The target is L-threonylcarbamoyladenylate synthase from a Nanoarchaeota archaeon, possibly a single domain of it. Enzymes of this family help make a modified adenosine found in transfer RNA. The binder is a minibinder of 64 residues. Every effect on binding described here is a forecast drawn from modelled structures, and nothing was measured.

Target sequence: MTLEITLEVAMTAKKEILEKMKNGDVFIHPTDTVYGIGCDATNPSSVQRIKDIKKSRHPLSVIAPSMQWIRKNLIVNHDEFLNKFPGPYTLIMKKNDPEAMPWISKNDKIGVRMPDHLITDLIKEFGKPFITTSLNISGKPVIKNLKDLTKNMVDCVDVIINAGILKGRPSTVYDLSGPKIVKIR

Starting binder sequence: QRIRVTIMATTKIQPKAAADVIRIFNENPSKEDIIKGVEKLKKEYKDNKSVRKMLEKAIKQLKS

Modelled complex:
Amino acid sequence: MTLEITLEVAMTAKKEILEKMKNGDVFIHPTDTVYGIGCDATNPSSVQRIKDIKKSRHPLSVIAPSMQWIRKNLIVNHDEFLNKFPGPYTLIMKKNDPEAMPWISKNDKIGVRMPDHLITDLIKEFGKPFITTSLNISGKPVIKNLKDLTKNMVDCVDVIINAGILKGRPSTVYDLSGPKIVKIR
Amino acid sequence: QRIRVTIMATTKIQPKAAADVIRIFNENPSKEDIIKGVEKLKKEYKDNKSVRKMLEKAIKQLKS
């Protein structure tokens, strides 16, 4: 069964939503940019479900639960760029352990977000990294209005957090993994 | 195919009612047990028209 709730309900029922996250549920969730598809990043089976929905080899990003998590798990070459969080940015950084989280990224890099949005507060309470990727099938436009979800897309997820129409642009992406800062988009 | 159940919060929906529905979904593995839980919850909120309407819609969606 797929449960659709509003953002207001999700923030009111945090305990129950956090329990669904811990159980490995797959979410459609809002951000400060576009809707995302997400799950507990430490749950390989749930991450695989997201990969199957996307039908793509595009790299997945995570919402970090804290700056402490970022500094513990990632190599921070350009510390000043962390001041962009919270915000509409994706920062690509090297993993401290290149063999960590192979179900998210097979290389030594991972994309990290902390959106300027209430979803970041939920993930802070969750205390673990949370997968986030744009709400689309690979090669198709992102979905801005959840009325445009197909029945098949609804059937592939467990929870839909509806925040209305999201008119934002995709996040700005910087690659911070090397000695030079590279703006990807 | 999955059943879509919609809980639309407004300023008129009690926070406890929304949490109770999500808890029923978390605690019950079957559609039949979820329906029983929401029917019981509907009795608890019998005097709240907005909550009753939301719960009736959820039951209708579950039975579709």

The site on the target has three parts. The first is an edge strand, Thr2 to Thr6, with Met1 just before it. The second is the helical stretch from Glu8 to Lys20, which offers greasy, acidic and basic side chains. The third is a patch around Lys151, Val154, Asp155 and Asp158, with Arg49 nearby. In the starting model, binder residues 3 to 7 ran along the target's strand and paired with it through backbone hydrogen bonds, while the binder's first helix lay against the target's helical stretch. This design was the first reference. Each round changed the current reference, and a variant replaced it only if its predicted binding was better.

The first round tested Gln1Ser, in the loop at the start of the binder. Gln1 hydrogen-bonded to target Lys151 and rested against it. The predicted effect was neutral, so the reference stayed. Ser1 kept the hydrogen bond but lost the broader contact, probably because a small polar side chain can still bond while covering less surface.

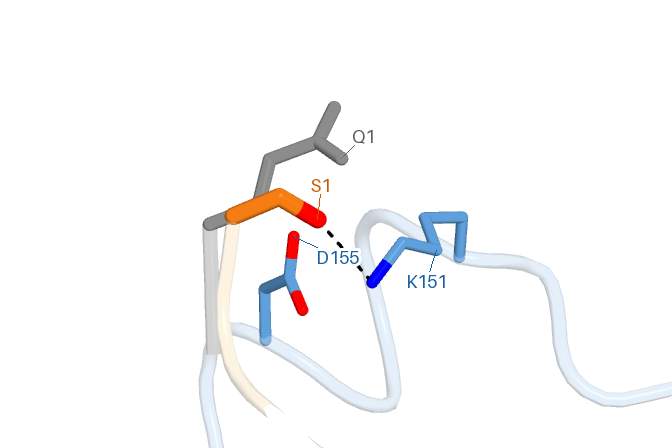
Close-up of Gln1Ser near target Lys151 and Asp155, with the old side chain in gray, the new one in orange and the target's residues in blue. Here and below, any dashes link polar atoms that lie close in one sampled model; the text follows the consensus of the predictions, so the two can differ.

The next round combined Ile3Ala + Val5Ala + Ile22Val. Ile3 and Val5 paired with the target strand through their backbones, Ile3 with Thr2 and Val5 with Thr2 and Glu4. Ile22, on the first helix, lay against target Leu3, Ile5, Glu16, Ile17 and Lys20. The predicted effect was negative, and the reference was kept. Ala3 lost its backbone bond, Ala5 kept only the one to Thr2, and Val22 no longer reached Ile5 or Ile17. Binder Arg4 also lost its salt bridge with target Glu4. Trimming greasy bulk is a likely cause, but the three changes cannot be separated.

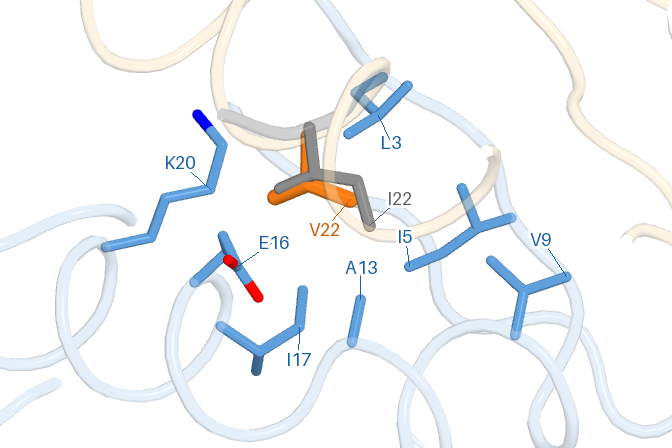
Close-up of Ile22Val with target Leu3, Ile5, Val9, Ala13, Glu16, Ile17 and Lys20.

Arg4His came alone. Arg4, on the binder's strand, formed a salt bridge with target Glu4 and lay against Val154. The predicted effect was positive, and this variant became the new reference. His4 hydrogen-bonded to Glu4 and made close contact with both Glu4 and Val154. Its ring may suit a spot that is partly acidic and partly greasy.

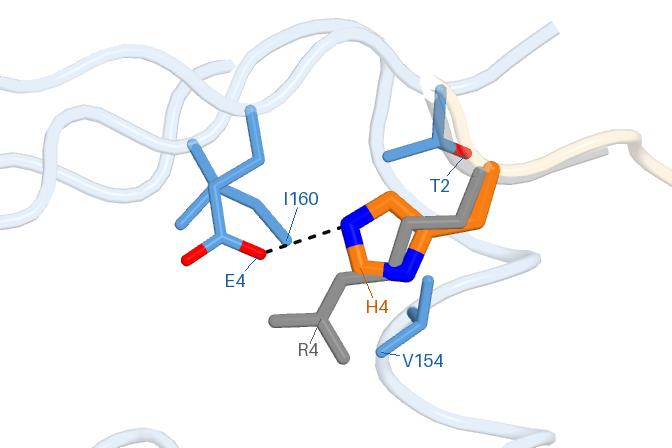
Close-up of Arg4His with target Thr2, Glu4, Val154 and Ile160.

Lys31Asn followed, on the second helix, where Lys31 only grazed target Met1. No real change was predicted, and the reference stood. Asn31 grazed Met1 in the same way. Nearby, binder Val5 gained contact with Met1 while the Arg2 side chain lost a hydrogen bond to Met1's backbone. A side chain this peripheral probably contributes little.

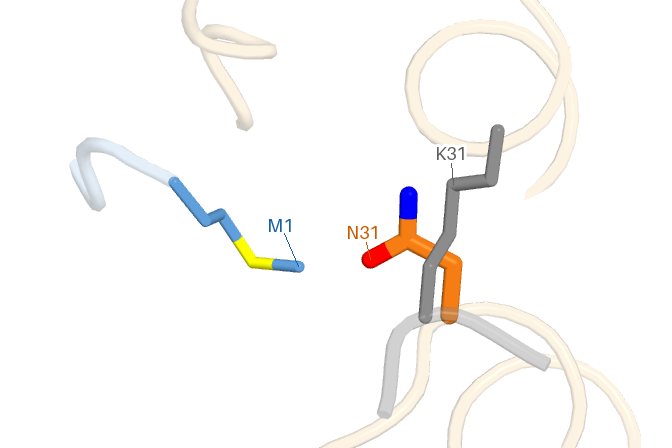
Close-up of Lys31Asn beside target Met1.

Thr6His + Asn26Arg + Lys31Leu were then tried together. Thr6 sat against target Glu4. The Asn26 side chain, on the first helix, hydrogen-bonded to Glu16's backbone and to Glu19 and Lys20. Lys31 still had only its slight contact with Met1. The predicted effect was strongly negative, so none of the three was carried forward. His6 made little contact with Glu4, and Leu31 was as marginal as Lys31. Arg26 gained a salt bridge with Glu16 but gave up Asn26's hydrogen bonds, and its positive charge now lay against that of Lys20, which may have hurt.

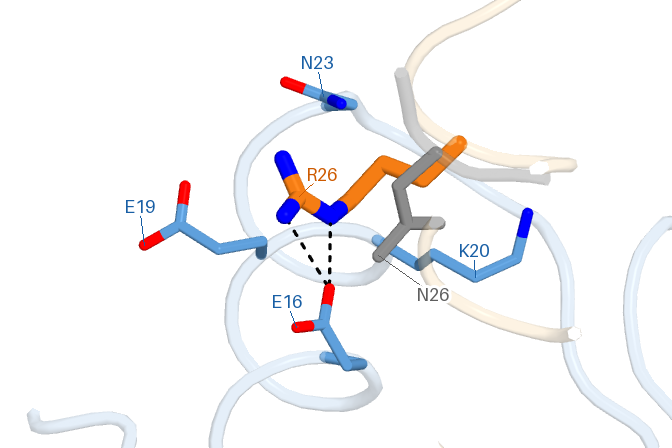
Close-up of Asn26Arg with target Glu16, Glu19, Lys20 and Asn23.

In the following round, Arg23Gln altered a first-helix residue that made only light contact with target Glu16. The predicted effect was close to nil, and the reference was unchanged. Gln23 settled against Glu16 and hydrogen-bonded to Glu19, and binder Asn26 also came into contact with Glu19. The new bond may have offset the loss of a positive charge near two acids.

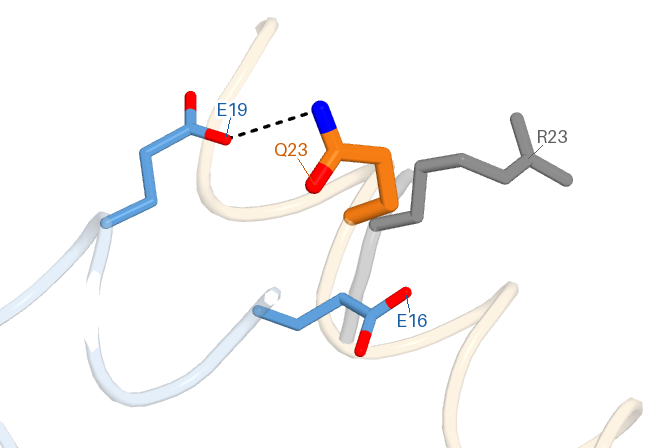
Close-up of Arg23Gln with target Glu16 and Glu19.

Arg2Thr + Ile22Arg + Leu62Ile changed three contact residues. The Arg2 side chain hydrogen-bonded to the backbones of target Met1, Asp155 and Val157 and formed a salt bridge with Asp158, despite the like charge of Arg49 nearby. Ile22 filled its greasy spot, and Leu62, on the third helix, touched Met1. The predicted effect was strongly negative, and the reference was retained. The model could not place this variant reliably, so its contacts cannot be read. One likely contributor is that Thr2 has no charge with which to replace the salt bridge to Asp158.

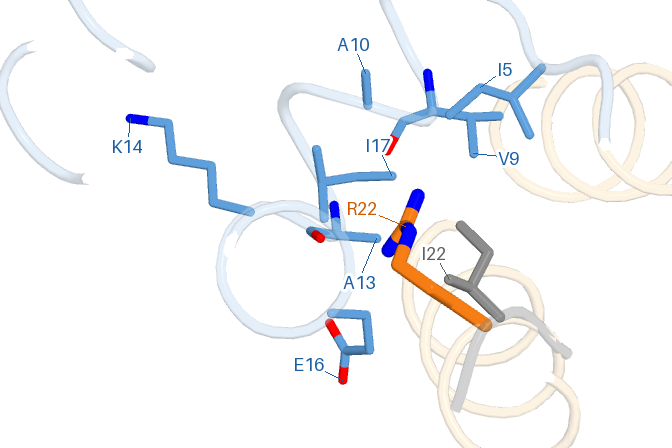
Close-up of Ile22Arg, laid onto the earlier design's pose, with target Ile5, Val9, Ala10, Ala13, Lys14, Glu16 and Ile17.

Gln1Ser returned in the next round, as part of Gln1Ser + Pro15Leu + Asp47Gly. Gln1 rested against target Lys151, Pro15 at the start of the first helix touched Thr12, and Asp47, in a loop, had no steady target contact. The predicted effect was strongly positive, and all three substitutions entered the reference. Leu15 now covered Glu8, Val9 and Thr12, Ser1 hydrogen-bonded to Asp155, and Gly47 still touched nothing. The larger greasy surface of Leu15 is a plausible source of the gain, and Gln1Ser alone had been neutral earlier. Still, no variant isolated Pro15Leu.

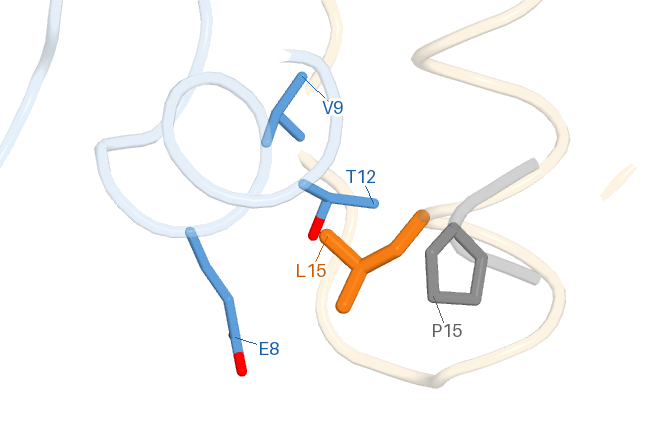
Close-up of Pro15Leu with target Glu8, Val9 and Thr12.

Met8Lys was a single change in the loop after the binder's strand, where Met8 lay against target Thr6. The prediction barely moved, and the reference stayed. Lys8 kept the contact with Thr6, perhaps because its long carbon chain can cover much the same surface. Binder Ala9 lost a backbone hydrogen bond to Thr6, while Ile7 gained contact with Leu3.

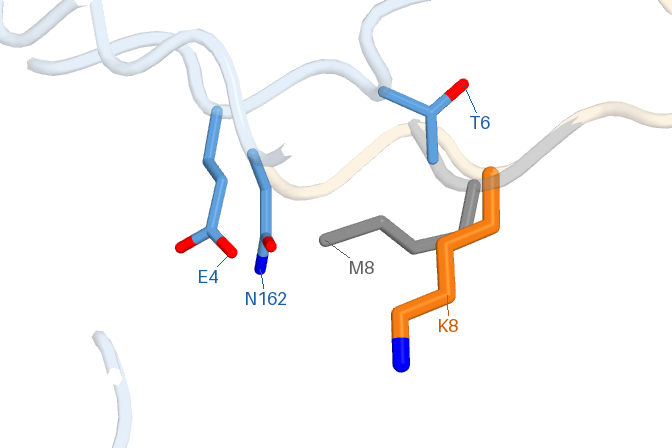
Close-up of Met8Lys with target Glu4, Thr6 and Asn162.

His4Arg + Gln14Glu + Gly47Asp reversed two accepted substitutions and added one. His4 contacted target Glu4 and Val154, while Gln14 and Gly47 had no steady target contact. The predicted effect was neutral, and the reference kept His4, Gln14 and Gly47. Arg4 restored the salt bridge with Glu4 and still touched Val154, while Glu14 and Asp47 remained without contacts. Both His and Arg can engage an acidic residue, which may be why the exchange cost little here.

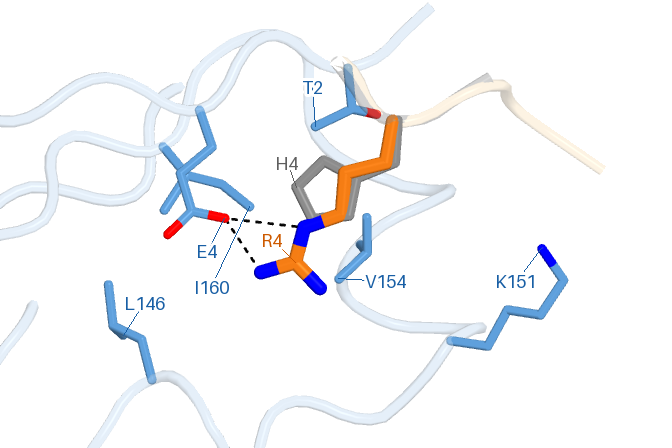
Close-up of His4Arg with target Thr2, Glu4, Leu146, Lys151, Val154 and Ile160.

Val5Ile + Ile7Val + Ala9Arg altered the strand and the loop after it. Val5 paired with the backbones of target Thr2 and Glu4 and touched Leu3, Ile7 paired with Glu4, and Ala9's backbone hydrogen-bonded to Thr6. A large negative effect was predicted, and the reference remained. Ile5 kept Leu3 and Glu4 but lost Thr2, while Val7 and Arg9 had no steady contact. Binder Arg2 turned to Glu4 and Val154, losing its backbone bonds to Lys151 and Asp155. Placing a large side chain where small Ala9 had been may have disturbed the strand, though the bundle leaves this open.

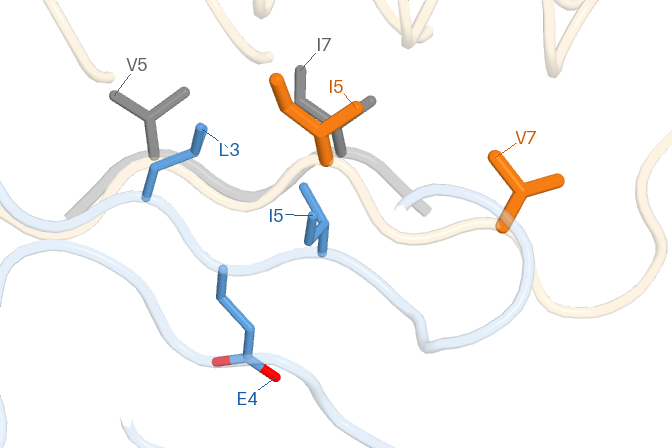
Close-up of Val5Ile and Ile7Val, with the old binder laid onto the new pose, beside target Leu3, Glu4 and Ile5.

Arg2Phe + His4Gln + Ala9Arg came next. Arg2 held the Asp155 to Asp158 stretch through its backbone, side-chain hydrogen bonds and salt bridge. His4 engaged Glu4 and Val154, and Ala9 bonded to Thr6 through its backbone. The predicted effect was again strongly negative, with no change to the reference. Phe2 touched only Asp155, Gln4 kept a hydrogen bond to Glu4 and contact with Val154, and Arg9 made only faint contacts. Since Gln4 largely preserved its role, the loss of Arg2's charge is a reasonable suspect.

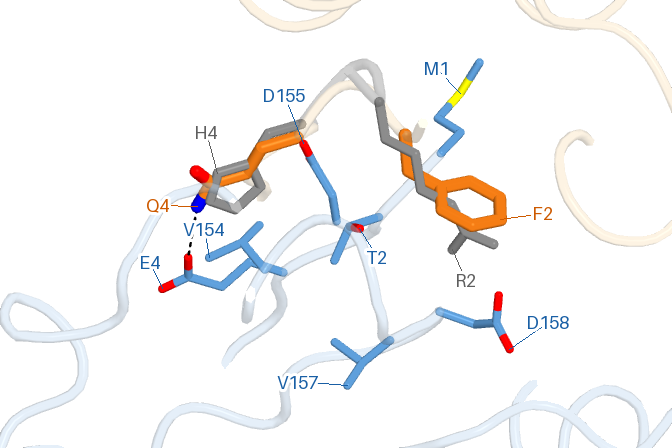
Close-up of Arg2Phe and His4Gln with target Met1, Thr2, Glu4, Val154, Asp155, Val157 and Asp158.

Ala9Val + Ala18Gln + Asn26Thr were then combined. Ala9 had its backbone bond to target Thr6, Ala18 on the first helix lay against Val9, and Asn26 hydrogen-bonded around Glu16, Glu19 and Lys20. The predicted effect was strongly negative, and the reference was kept. No dependable placement emerged, so the new contacts are unknown. Putting larger, polar Gln18 against greasy Val9 may have contributed.

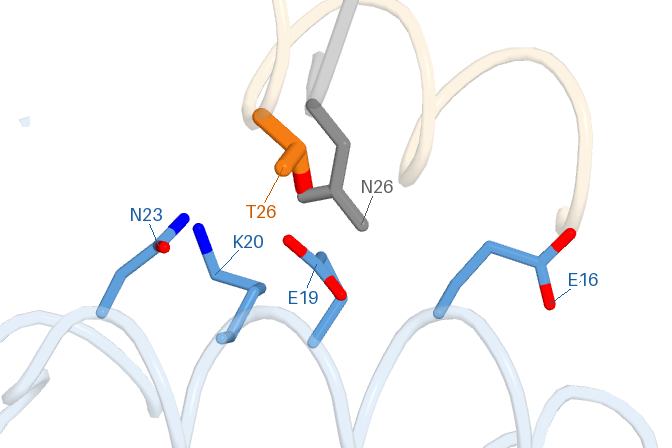
Close-up of Asn26Thr with target Glu16, Glu19, Lys20 and Asn23.

Ile3Thr + Phe25Leu + Ile34Val followed. Ile3 touched target Met1 and paired with Thr2's backbone, Phe25 on the first helix covered Met1 and Leu3, and Ile34 on the second helix skimmed Met1. The predicted effect was neutral, and the reference did not change. Thr3 and Leu25 kept the contacts of the residues they replaced, and only Val34 lost its faint one. Leu25 is still greasy, which probably suits Met1 and Leu3.

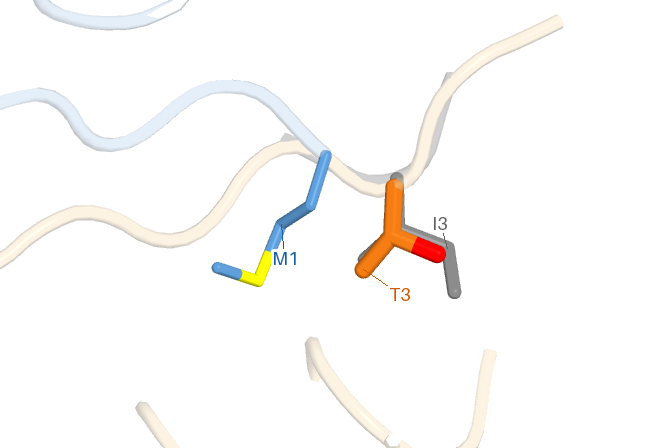
Close-up of Ile3Thr beside target Met1.

Ala9Gln + Leu15Arg + Ile22Lys changed a loop residue and two on the first helix. Ala9 had its backbone bond to target Thr6, Leu15 covered Glu8, Val9 and Thr12, and Ile22 reached Leu3, Ile5 and Ile17. The predicted effect was negative, and large, so the reference held. The binder could not be positioned with confidence. A charged Lys22 among those greasy residues is a likely contributor.

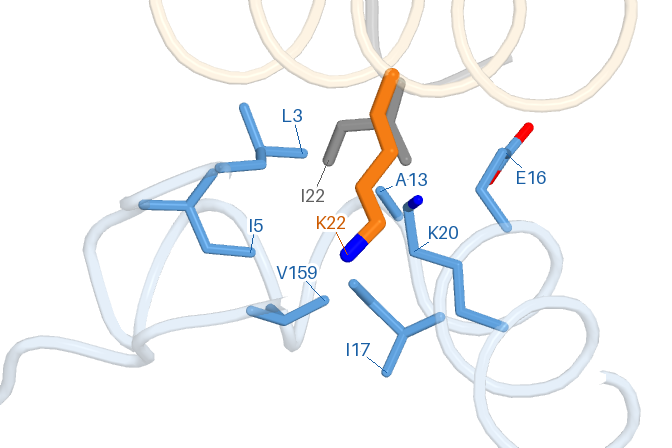
Close-up of Ile22Lys, laid onto the earlier design's pose, with target Leu3, Ile5, Ala13, Glu16, Ile17, Lys20 and Val159.

Arg2Val + Ala9Leu + Ile22Met put uncharged, greasy side chains at three positions: Arg2 with its salt bridge to target Asp158, Ala9 with its bond to Thr6, and Ile22 with its greasy contacts. The prediction was strongly negative, and the reference survived. Again the pose was too uncertain to interpret. Val2 could not replace Arg2's charge, which may have mattered, but Ala9Leu and Ile22Met are equally open to suspicion.

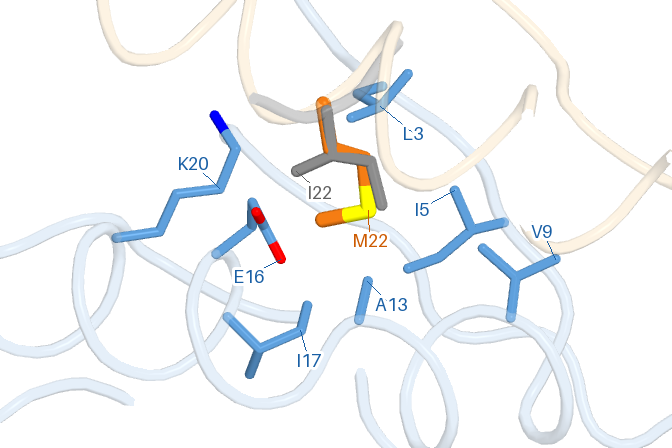
Close-up of Ile22Met with target Leu3, Ile5, Val9, Ala13, Glu16, Ile17 and Lys20.

Ala9Leu + Leu15Lys + Ile22His revisited three positions with the same starting contacts: Ala9 on target Thr6, Leu15 on Glu8, Val9 and Thr12, and Ile22 on the greasy patch. The predicted effect was strongly negative, leaving the reference as it was. No trustworthy pose was available here either. His22 is more polar than Ile22, a probable mismatch with Leu3, Ile5 and Ile17.

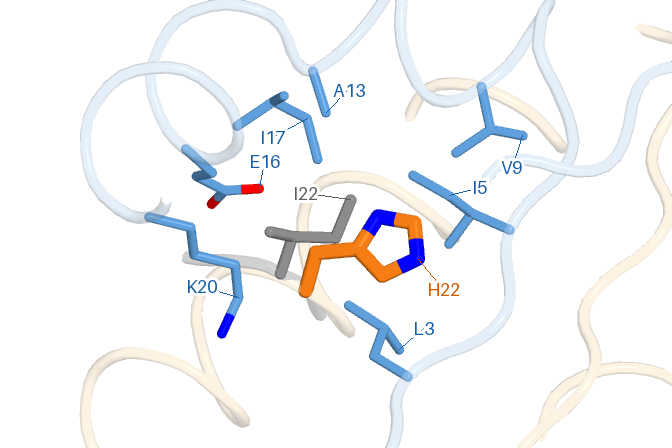
Close-up of Ile22His with target Leu3, Ile5, Val9, Ala13, Glu16, Ile17 and Lys20.

Thr6Ile + Ile34Arg + Ala58Val touched the strand, the second helix and the third. Thr6 lay against target Glu4, Ile34 skimmed Met1, and Ala58 had no steady target contact. The predicted effect was positive, and the variant became the reference. Ile6 kept its contact with Glu4, Arg34 now rested firmly on Met1, and Val58 still touched nothing. Binder Ile7 also gained Leu3 and Ile5, while Ala9 lost its backbone bond. Arg34's longer side chain may explain its better cover of Met1, but the gain cannot be assigned to any one change.

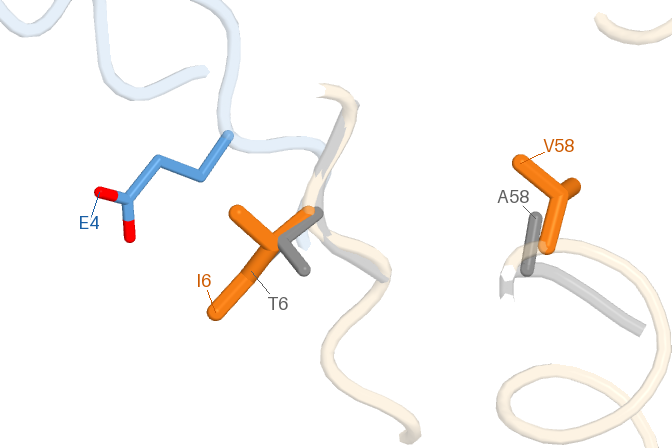
Close-up of Thr6Ile and Ala58Val near target Glu4.

That last reference was the best design overall. It carried Gln1Ser, Arg4His, Thr6Ile, Pro15Leu, Ile34Arg, Asp47Gly and Ala58Val, and its predicted binding was far better than that of the starting design.

Final binder sequence: SRIHVIIMATTKIQLKAAADVIRIFNENPSKEDRIKGVEKLKKEYKGNKSVRKMLEKVIKQLKS

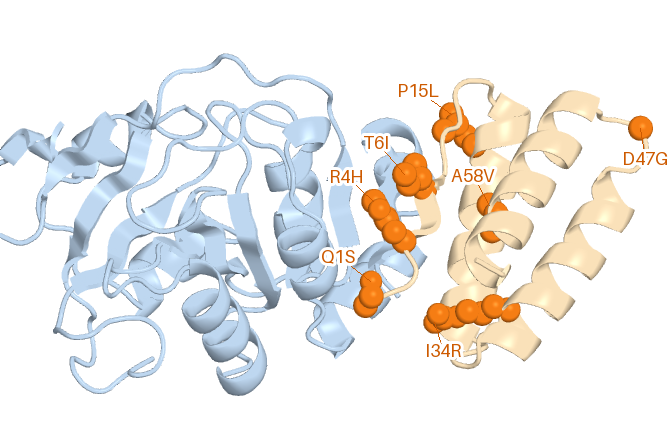
The whole final complex, with the target in pale blue, the binder in pale orange and the side chains that differ from the start shown as orange spheres.

What the predictions favored was a binder that pairs with the target's edge strand and places a mostly greasy helix beside it. Along binder residues 3 to 7, backbone pairing with Thr2 and Glu4 recurred in the better designs. Position 4 favored a side chain that can engage Glu4 and also touch Val154. His beat Arg when tested alone, although a later bundle with Arg was neutral.

At position 2, Arg is the safest choice, since it meets Asp155 and Asp158. Thr, Phe and Val each appeared only in strongly negative bundles. At position 22, Ile looks best: Val, Arg, Lys, Met and His all came in losing combinations, though never alone. Position 15 favored a greasy Leu, while Arg and Lys there fell in failed bundles. Position 25 accepted Phe or Leu, and Asn26 is worth keeping for its hydrogen bonds.

Large side chains at position 9 and a polar one at position 18 are best avoided, with the caution that neither was tested alone. Positions 1, 8, 23 and 31 each tolerated a single substitution with little predicted change, so they offer freedom more than binding strength.